Reshaping a nanobody against a tetratricopeptide repeat protein

The starting design is a nanobody that sits against the largely hydrophobic faces of the first helices of its target, a tetratricopeptide repeat protein from Pseudomonadota. The structures and binding effects described here all come from computation, and none has been measured.

Target sequence: MRQVLEKLLQDGKDDALLRFTLGSICLQEADLETALAHVERAIAFDPDYSAAWKLRGAILHKLARFEEAIQVWREGRAVAERKGDLQAAKEIGVFLKRLERQCIAANRND

Starting nanobody: QVKLQESGGGLVQPGGSLRLSCASSVPISKILLMGWYRQAPGKQRELVAGIILPYIIVYADSVKGRFTISRDDAKNTVFLQMNSLTTEDTAVYYCNAFKLGPLGLDDYWGQGTQVTVSS

In silico complex, binder last:
């Protein structure tokens, strides 16, 4: 599947859905930097793509870039709320809350 | 959890047609990507056709113009119409789905349906 979709991209078929799908597949294959690049392009095509914001944070989390994941998920939740995508906002909120608690606990001098 | 059930395989003469069905246990509106793969004896599993819902469709070069992937959202089913079949199309055909999970993709496979093209 990935190779066929990459060929479609090379042939000039480039949009938010194709980029989001390639990002998702690359994430599953643990090709994290490629996944991140695709998802960033999906958001560039459609800044209101709530699922792409959620996935971008998830990729950054897997890369252990936790502060960046927090910022991306904060922005993604705001996007989802503005669009009325309440399910995406709730899901991102759960991930964000858990990661913020983790980062606070890790930074304590106790 | 997604369960996939293929049907519509069987024995057919060269030049004949079959229509494969893949029924999903969840609405296909919740699935990012569905596809048909096939595996002939002693060969690697290969992509036949795929659909990124709702509108991106791809085919393997060997089946372009002969096979058509389609869907029926009300039945939670994806179809593969196979026309102008040859003996080289003989394989077990598998339905595959990728569903977006909380932090990545979850992939699911059907059990397969045998297609045999023989005179």
């Amino acid at each position: 599947m990935r190779q066929v979709l990459e060929k479609l991209l090379q042939d000039g078929k480039d949009d938010a859905l194709l980029r989001f799908t390639l990002g998702s597949i690359c994430l599953q294959e643990a090709d994290l930097e490629t996944a991140l690049a695709h998802v960033e392009r999906a958001i560039a095509f459609d800044p209101d793509y709530s699922a792409a914001w959620k996935l971008r944070g998830a990729i950054l989390h897997k890369l252990a870039r936790f502060e960046e994941a927090i910022q991306v998920w904060r922005e993604g939740r705001a996007v989802a709320e503005r669009k009325g995508d309440l399910q995406a906002a709730k899901e991102i909120g759960v991930f964000l809350k858990r990661l913020e608690r983790q980062c606070i606990a890790a930074n304590r001098n106790d | 959890q997604v369960k996939l059930q293929e049907s519509g395989g069987g024995l057919v003469q060269p030049g004949g047609s079959l229509r494969l069905s893949c029924a999903s246990s969840v609405p296909i509106s919740k699935i990012l990507l569905m596809g048909w793969y096939r595996q002939a004896p002693g060969k690697q599993r290969e992509l036949v056709a795929g659909i990124i819902l709702p509108y991106i469709i791809v085919y393997a070069d060997s089946v372009k113009g002969r096979f058509t992937i389609s869907r029926d959202d009300a039945k939670n089913t994806v179809f593969l119409q196979m026309n102008s079949l040859t003996t080289e199309d003989t394989a077990v055909y598998y339905c595959n789905a990728f569903k977006l999970g909380p932090l990545g993709l979850d992939d699911y496979w059907g059990q397969g349906t045998q297609v045999t093209v023989s005179s």

Numbering runs sequentially along each chain rather than by an antibody scheme, and target residues are always marked as such. In CDR1, L32 rests on target F20 and T21, while L33 meets target M1. Framework L47 covers target M1 and V4. In CDR2, I52, I56 and V58 lie across target V4, L5, L17, L18 and T21, and Y55 hydrogen-bonds to target D15. CDR3 spans target F20 to Q28, with P102 and L103 reaching target F95. This design is the current lead until a variant beats it, and each variant is built from and compared with the current lead.

What does P54N do in CDR2? Prediction: the calculation disfavors it. Proline only grazes target L17, and asparagine finds no lasting partner. The nanobody shifts, and L32 leaves target F20 and T21 while L33 and I52 pick up other contacts. Proline may help hold this version of the loop in shape.

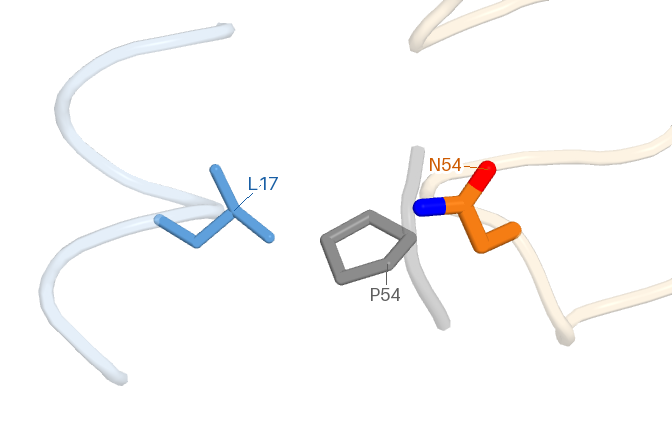
P54N near target L17, with the old side chain in gray, the new one in orange and target residues in blue. The close-ups each come from a single predicted structure, whose polar contacts are dashed; some don't hold up in repeat predictions, and the text doesn't count them.

How does L105P fare in CDR3? Prediction: it is a better predicted binder and becomes the current lead. Leucine lies against target S24, I25 and Q28, whereas proline sits on target L27 and Q28. F98 takes over target S24 and I25, although P102 and L103 lose target F95. The more compact residue plausibly makes room for the aromatic ring.

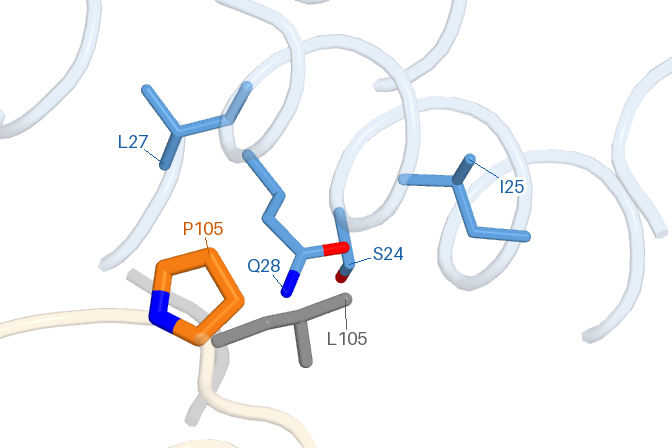
L105P with target S24, I25, L27 and Q28.

What about L53S in CDR2? Prediction: this variant is favored by the calculation, and the current lead now carries L105P and L53S. Both side chains merely brush target L17, but L33 gains a contact with target T21. Serine may suit a position that buries little hydrophobic surface, though the contacts offer only a thin explanation.

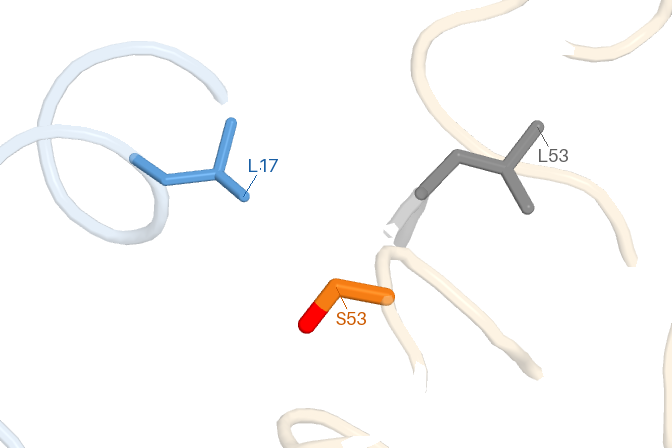
L53S beside target L17.

What happens with V58L, further along CDR2? Prediction: it is a much poorer predicted binder. Valine fits against target V4 and L8. Leucine keeps target V4 but trades target L8 for target M1 and L5, and L33 comes off target T21. Both residues are hydrophobic, so shape is the likely issue.

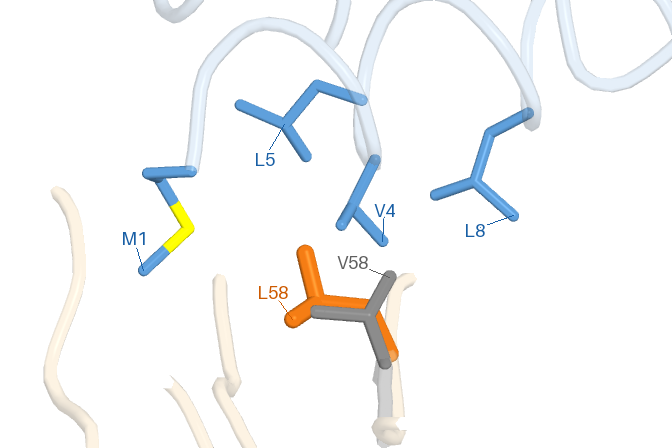
V58L among target M1, V4, L5 and L8.

How does CDR3 respond to F98T? Prediction: the calculation strongly disfavors the edit. Phenylalanine covers target S24, I25 and Q28, while threonine holds no steady contact, and L33 again loses target T21. A small polar side chain apparently cannot replace a broad ring lying along the helix.

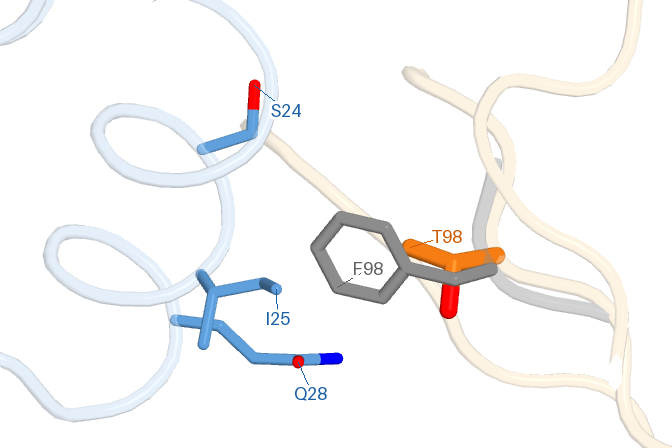
F98T with target S24, I25 and Q28.

What is the effect of G50K in CDR2? Prediction: this is a far poorer predicted binder. Glycine barely reaches target M1, and with lysine the calculation cannot place the nanobody confidently. That leaves no contacts to interpret, but a long, charged side chain may be hard to accommodate beside a hydrophobic patch.

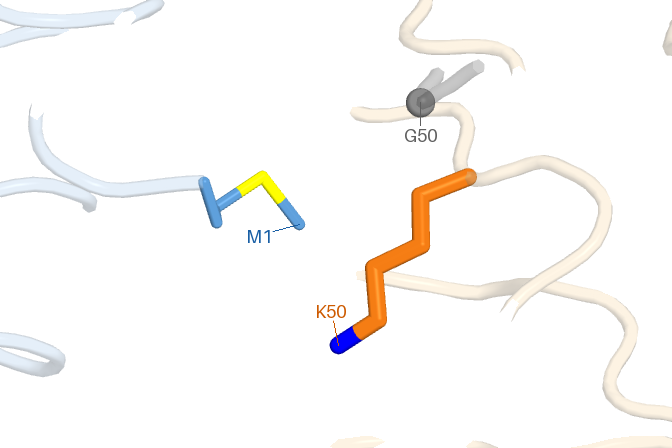
G50K near target M1.

What do F98H and P105I do together in CDR3? Prediction: the pair is disfavored. Histidine only skims target Q28, giving up phenylalanine's hold on target S24 and I25. Isoleucine touches target S24 and Q28 in place of proline's target L27 and Q28, and P102 regains target F95. The lost ring contacts echo F98T, but this variant cannot separate the two edits.

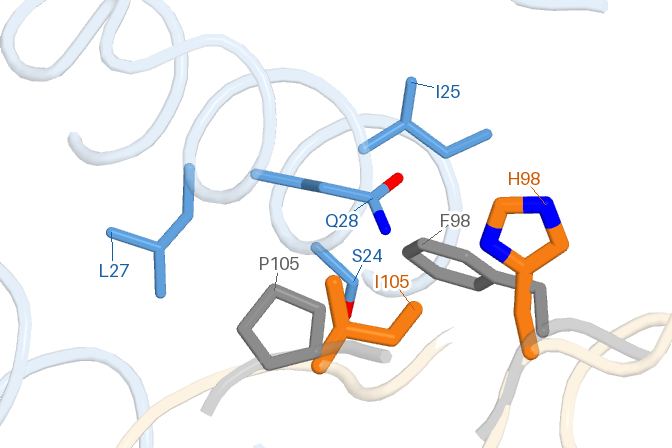
F98H and P105I with target S24, I25, L27 and Q28.

Does I56L in CDR2 make a difference? Prediction: the calculation sees essentially no change, so isoleucine stays. Leucine drops a contact with target K13 but keeps target L17 and L18. Covering those leucines seems to matter more than where the side chain branches.

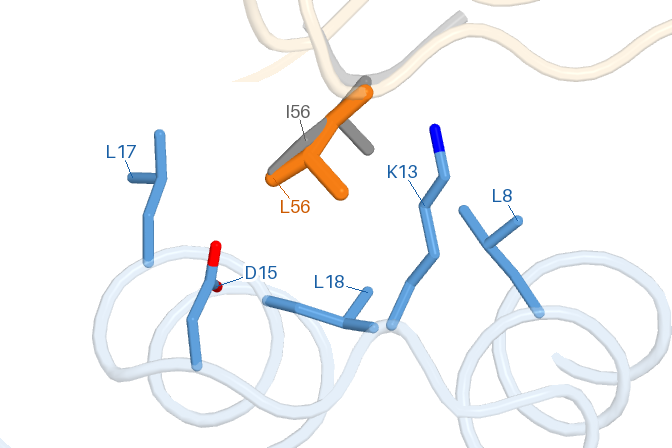
I56L with target K13, L17 and L18.

What does G50M do in CDR2? Prediction: it is a poorer predicted binder. Methionine packs against target M1 and L5, well beyond glycine's reach, and Y55 gains target L17. However, L47 loses target M1 and L33 loses target T21. The added bulk seems to make its contacts at the expense of others.

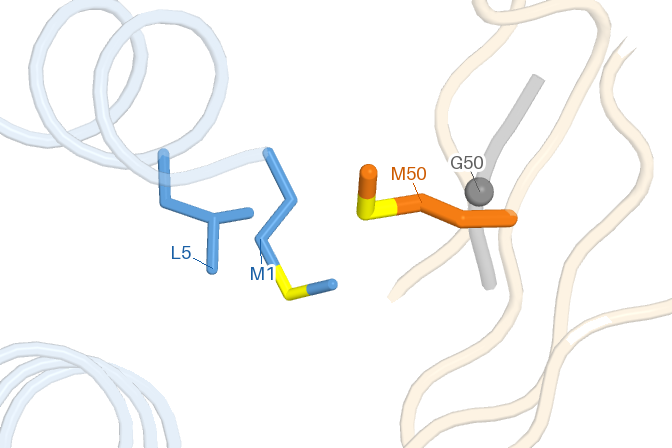
G50M with target M1 and L5.

And G50D at the same position? Prediction: it is heavily disfavored by the calculation. Glycine's light touch on target M1 gives way to a complex with no reliable arrangement. All three replacements lose to glycine, and both charged ones lose badly, which suggests a tight space where burying a charge adds a further cost.

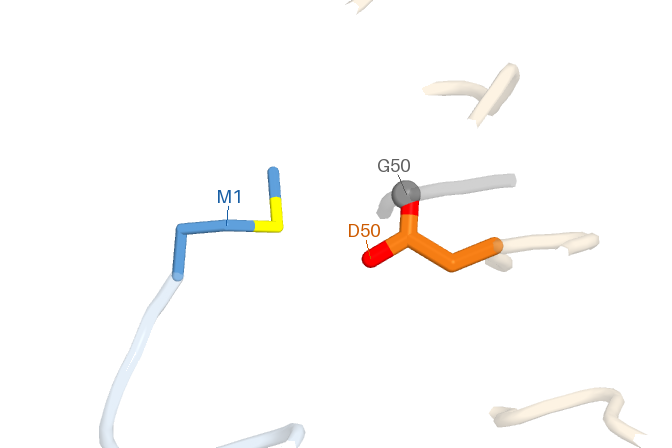
G50D near target M1.

How does Y55W fare in CDR2? Prediction: it is about level with the current lead, which keeps tyrosine. In that lead Y55 only grazes target K13, and tryptophan makes no consistent contact. With so little engagement here, the swap appears to have little to disturb.

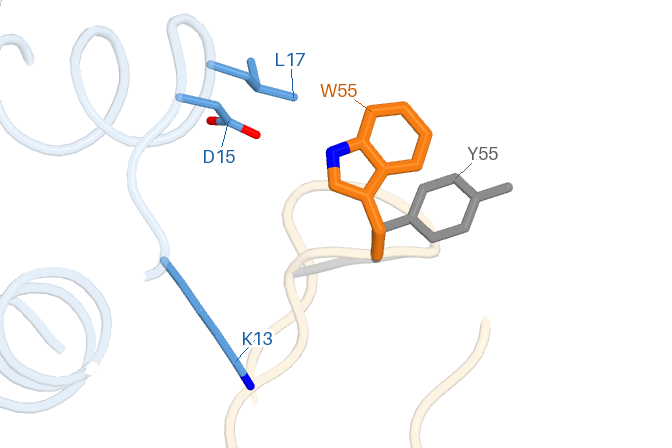
Y55W with target K13, D15 and L17.

What comes of pairing L33V in CDR1 with I52V in CDR2? Prediction: the calculation favors the pair, and both join the current lead. V33 keeps target M1 but lets go of target T21, while V52 retains isoleucine's contacts with target L5, L17 and T21. Y55 recovers its hydrogen bond to target D15 and its packing on target L17, and V58 reaches target M1. Trimming may let the surfaces settle together, though neither edit can be credited alone.

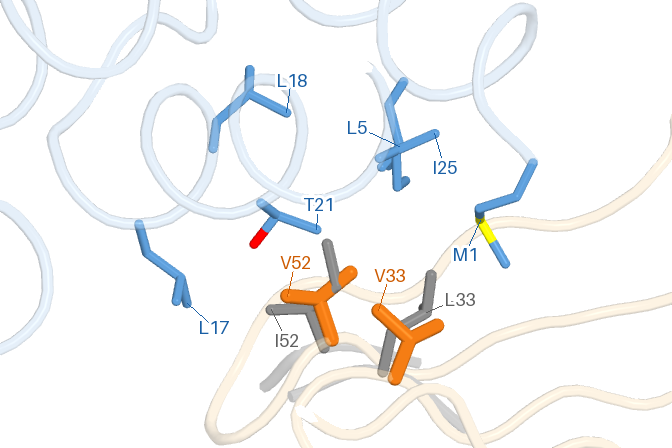
L33V and I52V with target M1, L5, L17 and T21.

What does D107E do in CDR3? Prediction: the variant is a poorer predicted binder. Aspartate hydrogen-bonds to target Q28, which glutamate barely touches. Elsewhere, V52 loses target L5 and Y55 loses target D15 and L17. The charge is unchanged, so the extra length probably spoils the hydrogen-bond geometry.

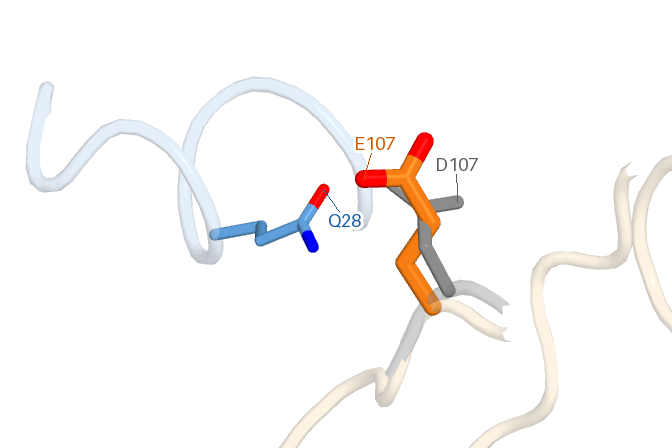
D107E beside target Q28.

How do L32V in CDR1 and G104R in CDR3 fare together? Prediction: they are strongly disfavored. In the current lead, L32 packs against target F20 and T21, and G104 has no stable partner. The variant yields no trustworthy binding pose, so contacts cannot show whether the shorter side chain, the bulky new charge or both are responsible.

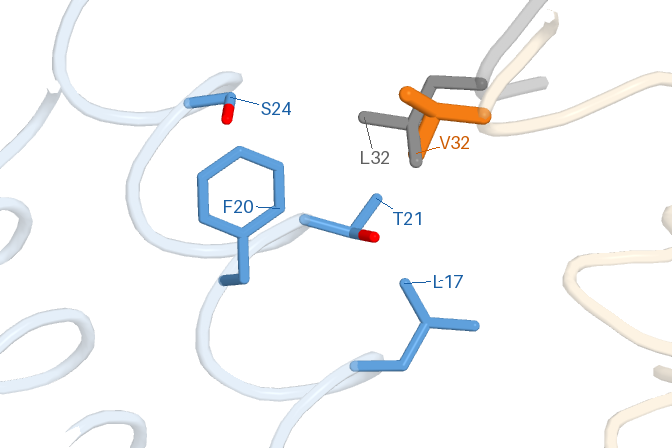
L32V with target F20 and T21.

What if L32V is paired with V58A in CDR2? Prediction: the result is a much poorer predicted binder. V32 keeps target T21 but loses target F20, and A58 keeps target V4 and L8 but loses target M1. Y55 releases target D15 and L17, while L100 gains target S24. Both edits remove hydrophobic packing, and either could contribute.

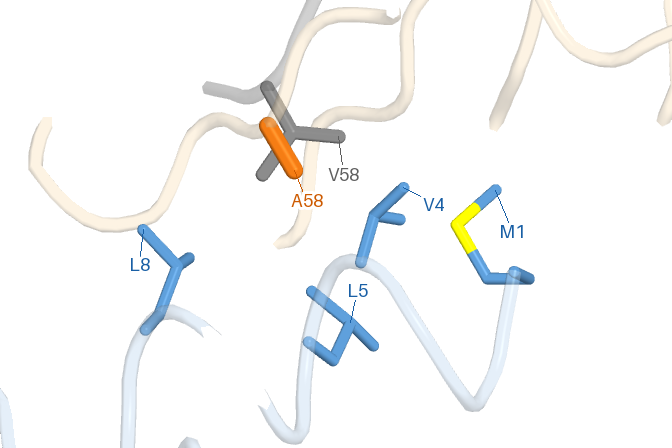
V58A with target M1, V4, L5 and L8.

What about P105A in CDR3? Prediction: the calculation rates it about the same, and proline stays. Alanine only brushes target S24 and Q28, where proline packs on target L27 and Q28. Meanwhile, P102 and L103 reach target F95, and L103 also meets target W73, perhaps offsetting the loss. Compactness may therefore count for more here than proline's rigid ring.

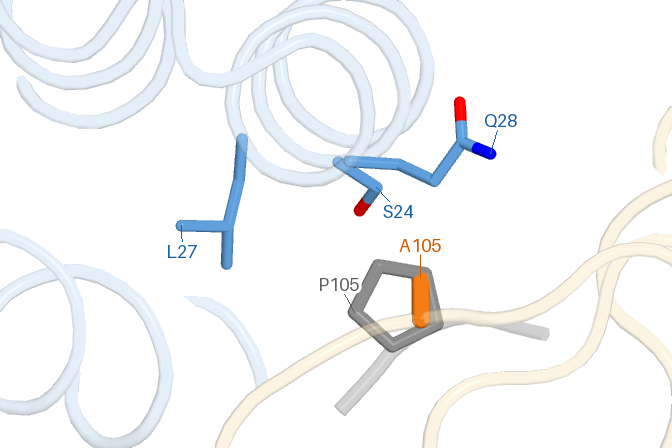
P105A with target S24, L27 and Q28.

How does V58A in CDR2 combine with L103I in CDR3? Prediction: the combination is disfavored by the calculation. Position 103 has no steady contact before or after. A58 again loses target M1, Y55 loses target D15 and L17, and L100 gains target S24. The nanobody's K64 also comes near target K7, a potentially repulsive pairing. The repeated losses cast suspicion on V58A without isolating it.

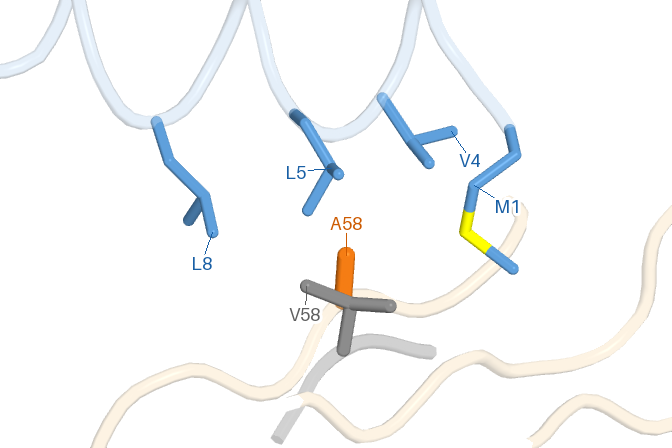
V58A among target M1, V4, L5 and L8.

What does P54N do in CDR2 of the current lead? Prediction: this time it is roughly neutral and is not kept. Proline's faint contact with target L17 disappears again, but S53 now packs there, while V58 loses target M1. The same edit was disfavored in the starting design, so its effect seems to depend on the surrounding residues.

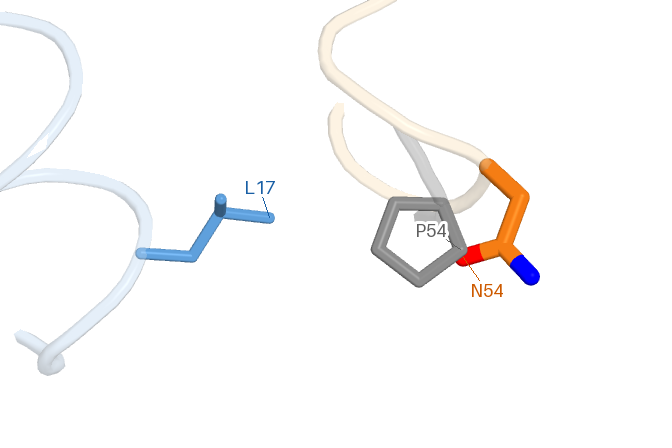
P54N beside target L17.

What is the effect of V33S in CDR1? Prediction: it makes a poorer predicted binder. Valine packs against target M1, whereas serine hardly touches it, and V58 loses that methionine too. A small hydroxyl-bearing side chain is probably poor cover for this hydrophobic residue.

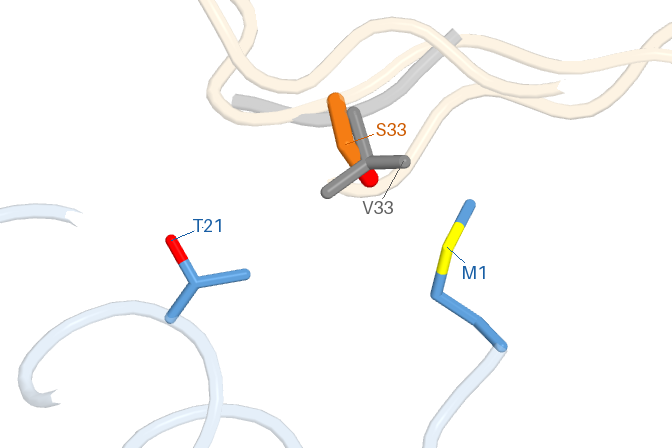
V33S with target M1 and T21.

The best design overall carries L33V, I52V, L53S and L105P. It is a far better predicted binder than the starting nanobody, and its interface is modelled with confidence.

Final nanobody: QVKLQESGGGLVQPGGSLRLSCASSVPISKILVMGWYRQAPGKQRELVAGIVSPYIIVYADSVKGRFTISRDDAKNTVFLQMNSLTTEDTAVYYCNAFKLGPLGPDDYWGQGTQVTVSS

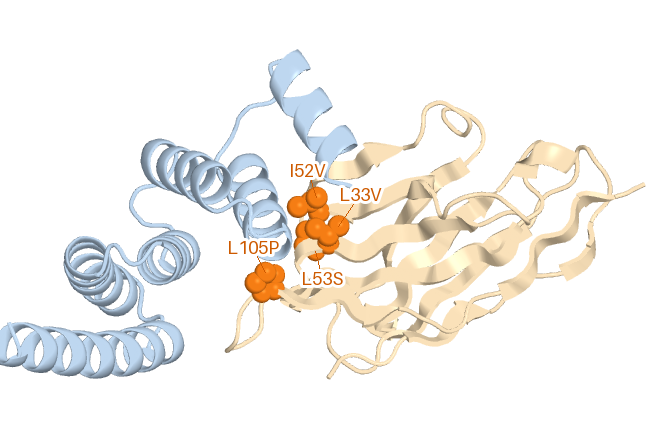
The final complex, with the target in pale blue, the nanobody in pale orange and side chains that differ from the start as orange spheres.

For this target, the predictions favor closely fitted hydrophobic side chains. V33, L47 and V58 cover target M1 and the start of the first helix, while V52 and either isoleucine or leucine at 56 cover the patch around target L17. L32 and L100 meet target F20, and the evidence for keeping L32 comes from paired edits. In CDR3, the calculation prefers phenylalanine at 98 across target S24, I25 and Q28, with a compact proline or alanine at 105. Polar anchors complete the interface: the short D107 bonds to target Q28, and Y55 to target D15, although tryptophan at 55 was neutral when that bond was absent.

The predictions also favor glycine at 50 and serine over leucine at 53. They argue against bulk and especially charge at 50, leucine at 58, a small polar residue at 33 or 98, and a longer acid at 107.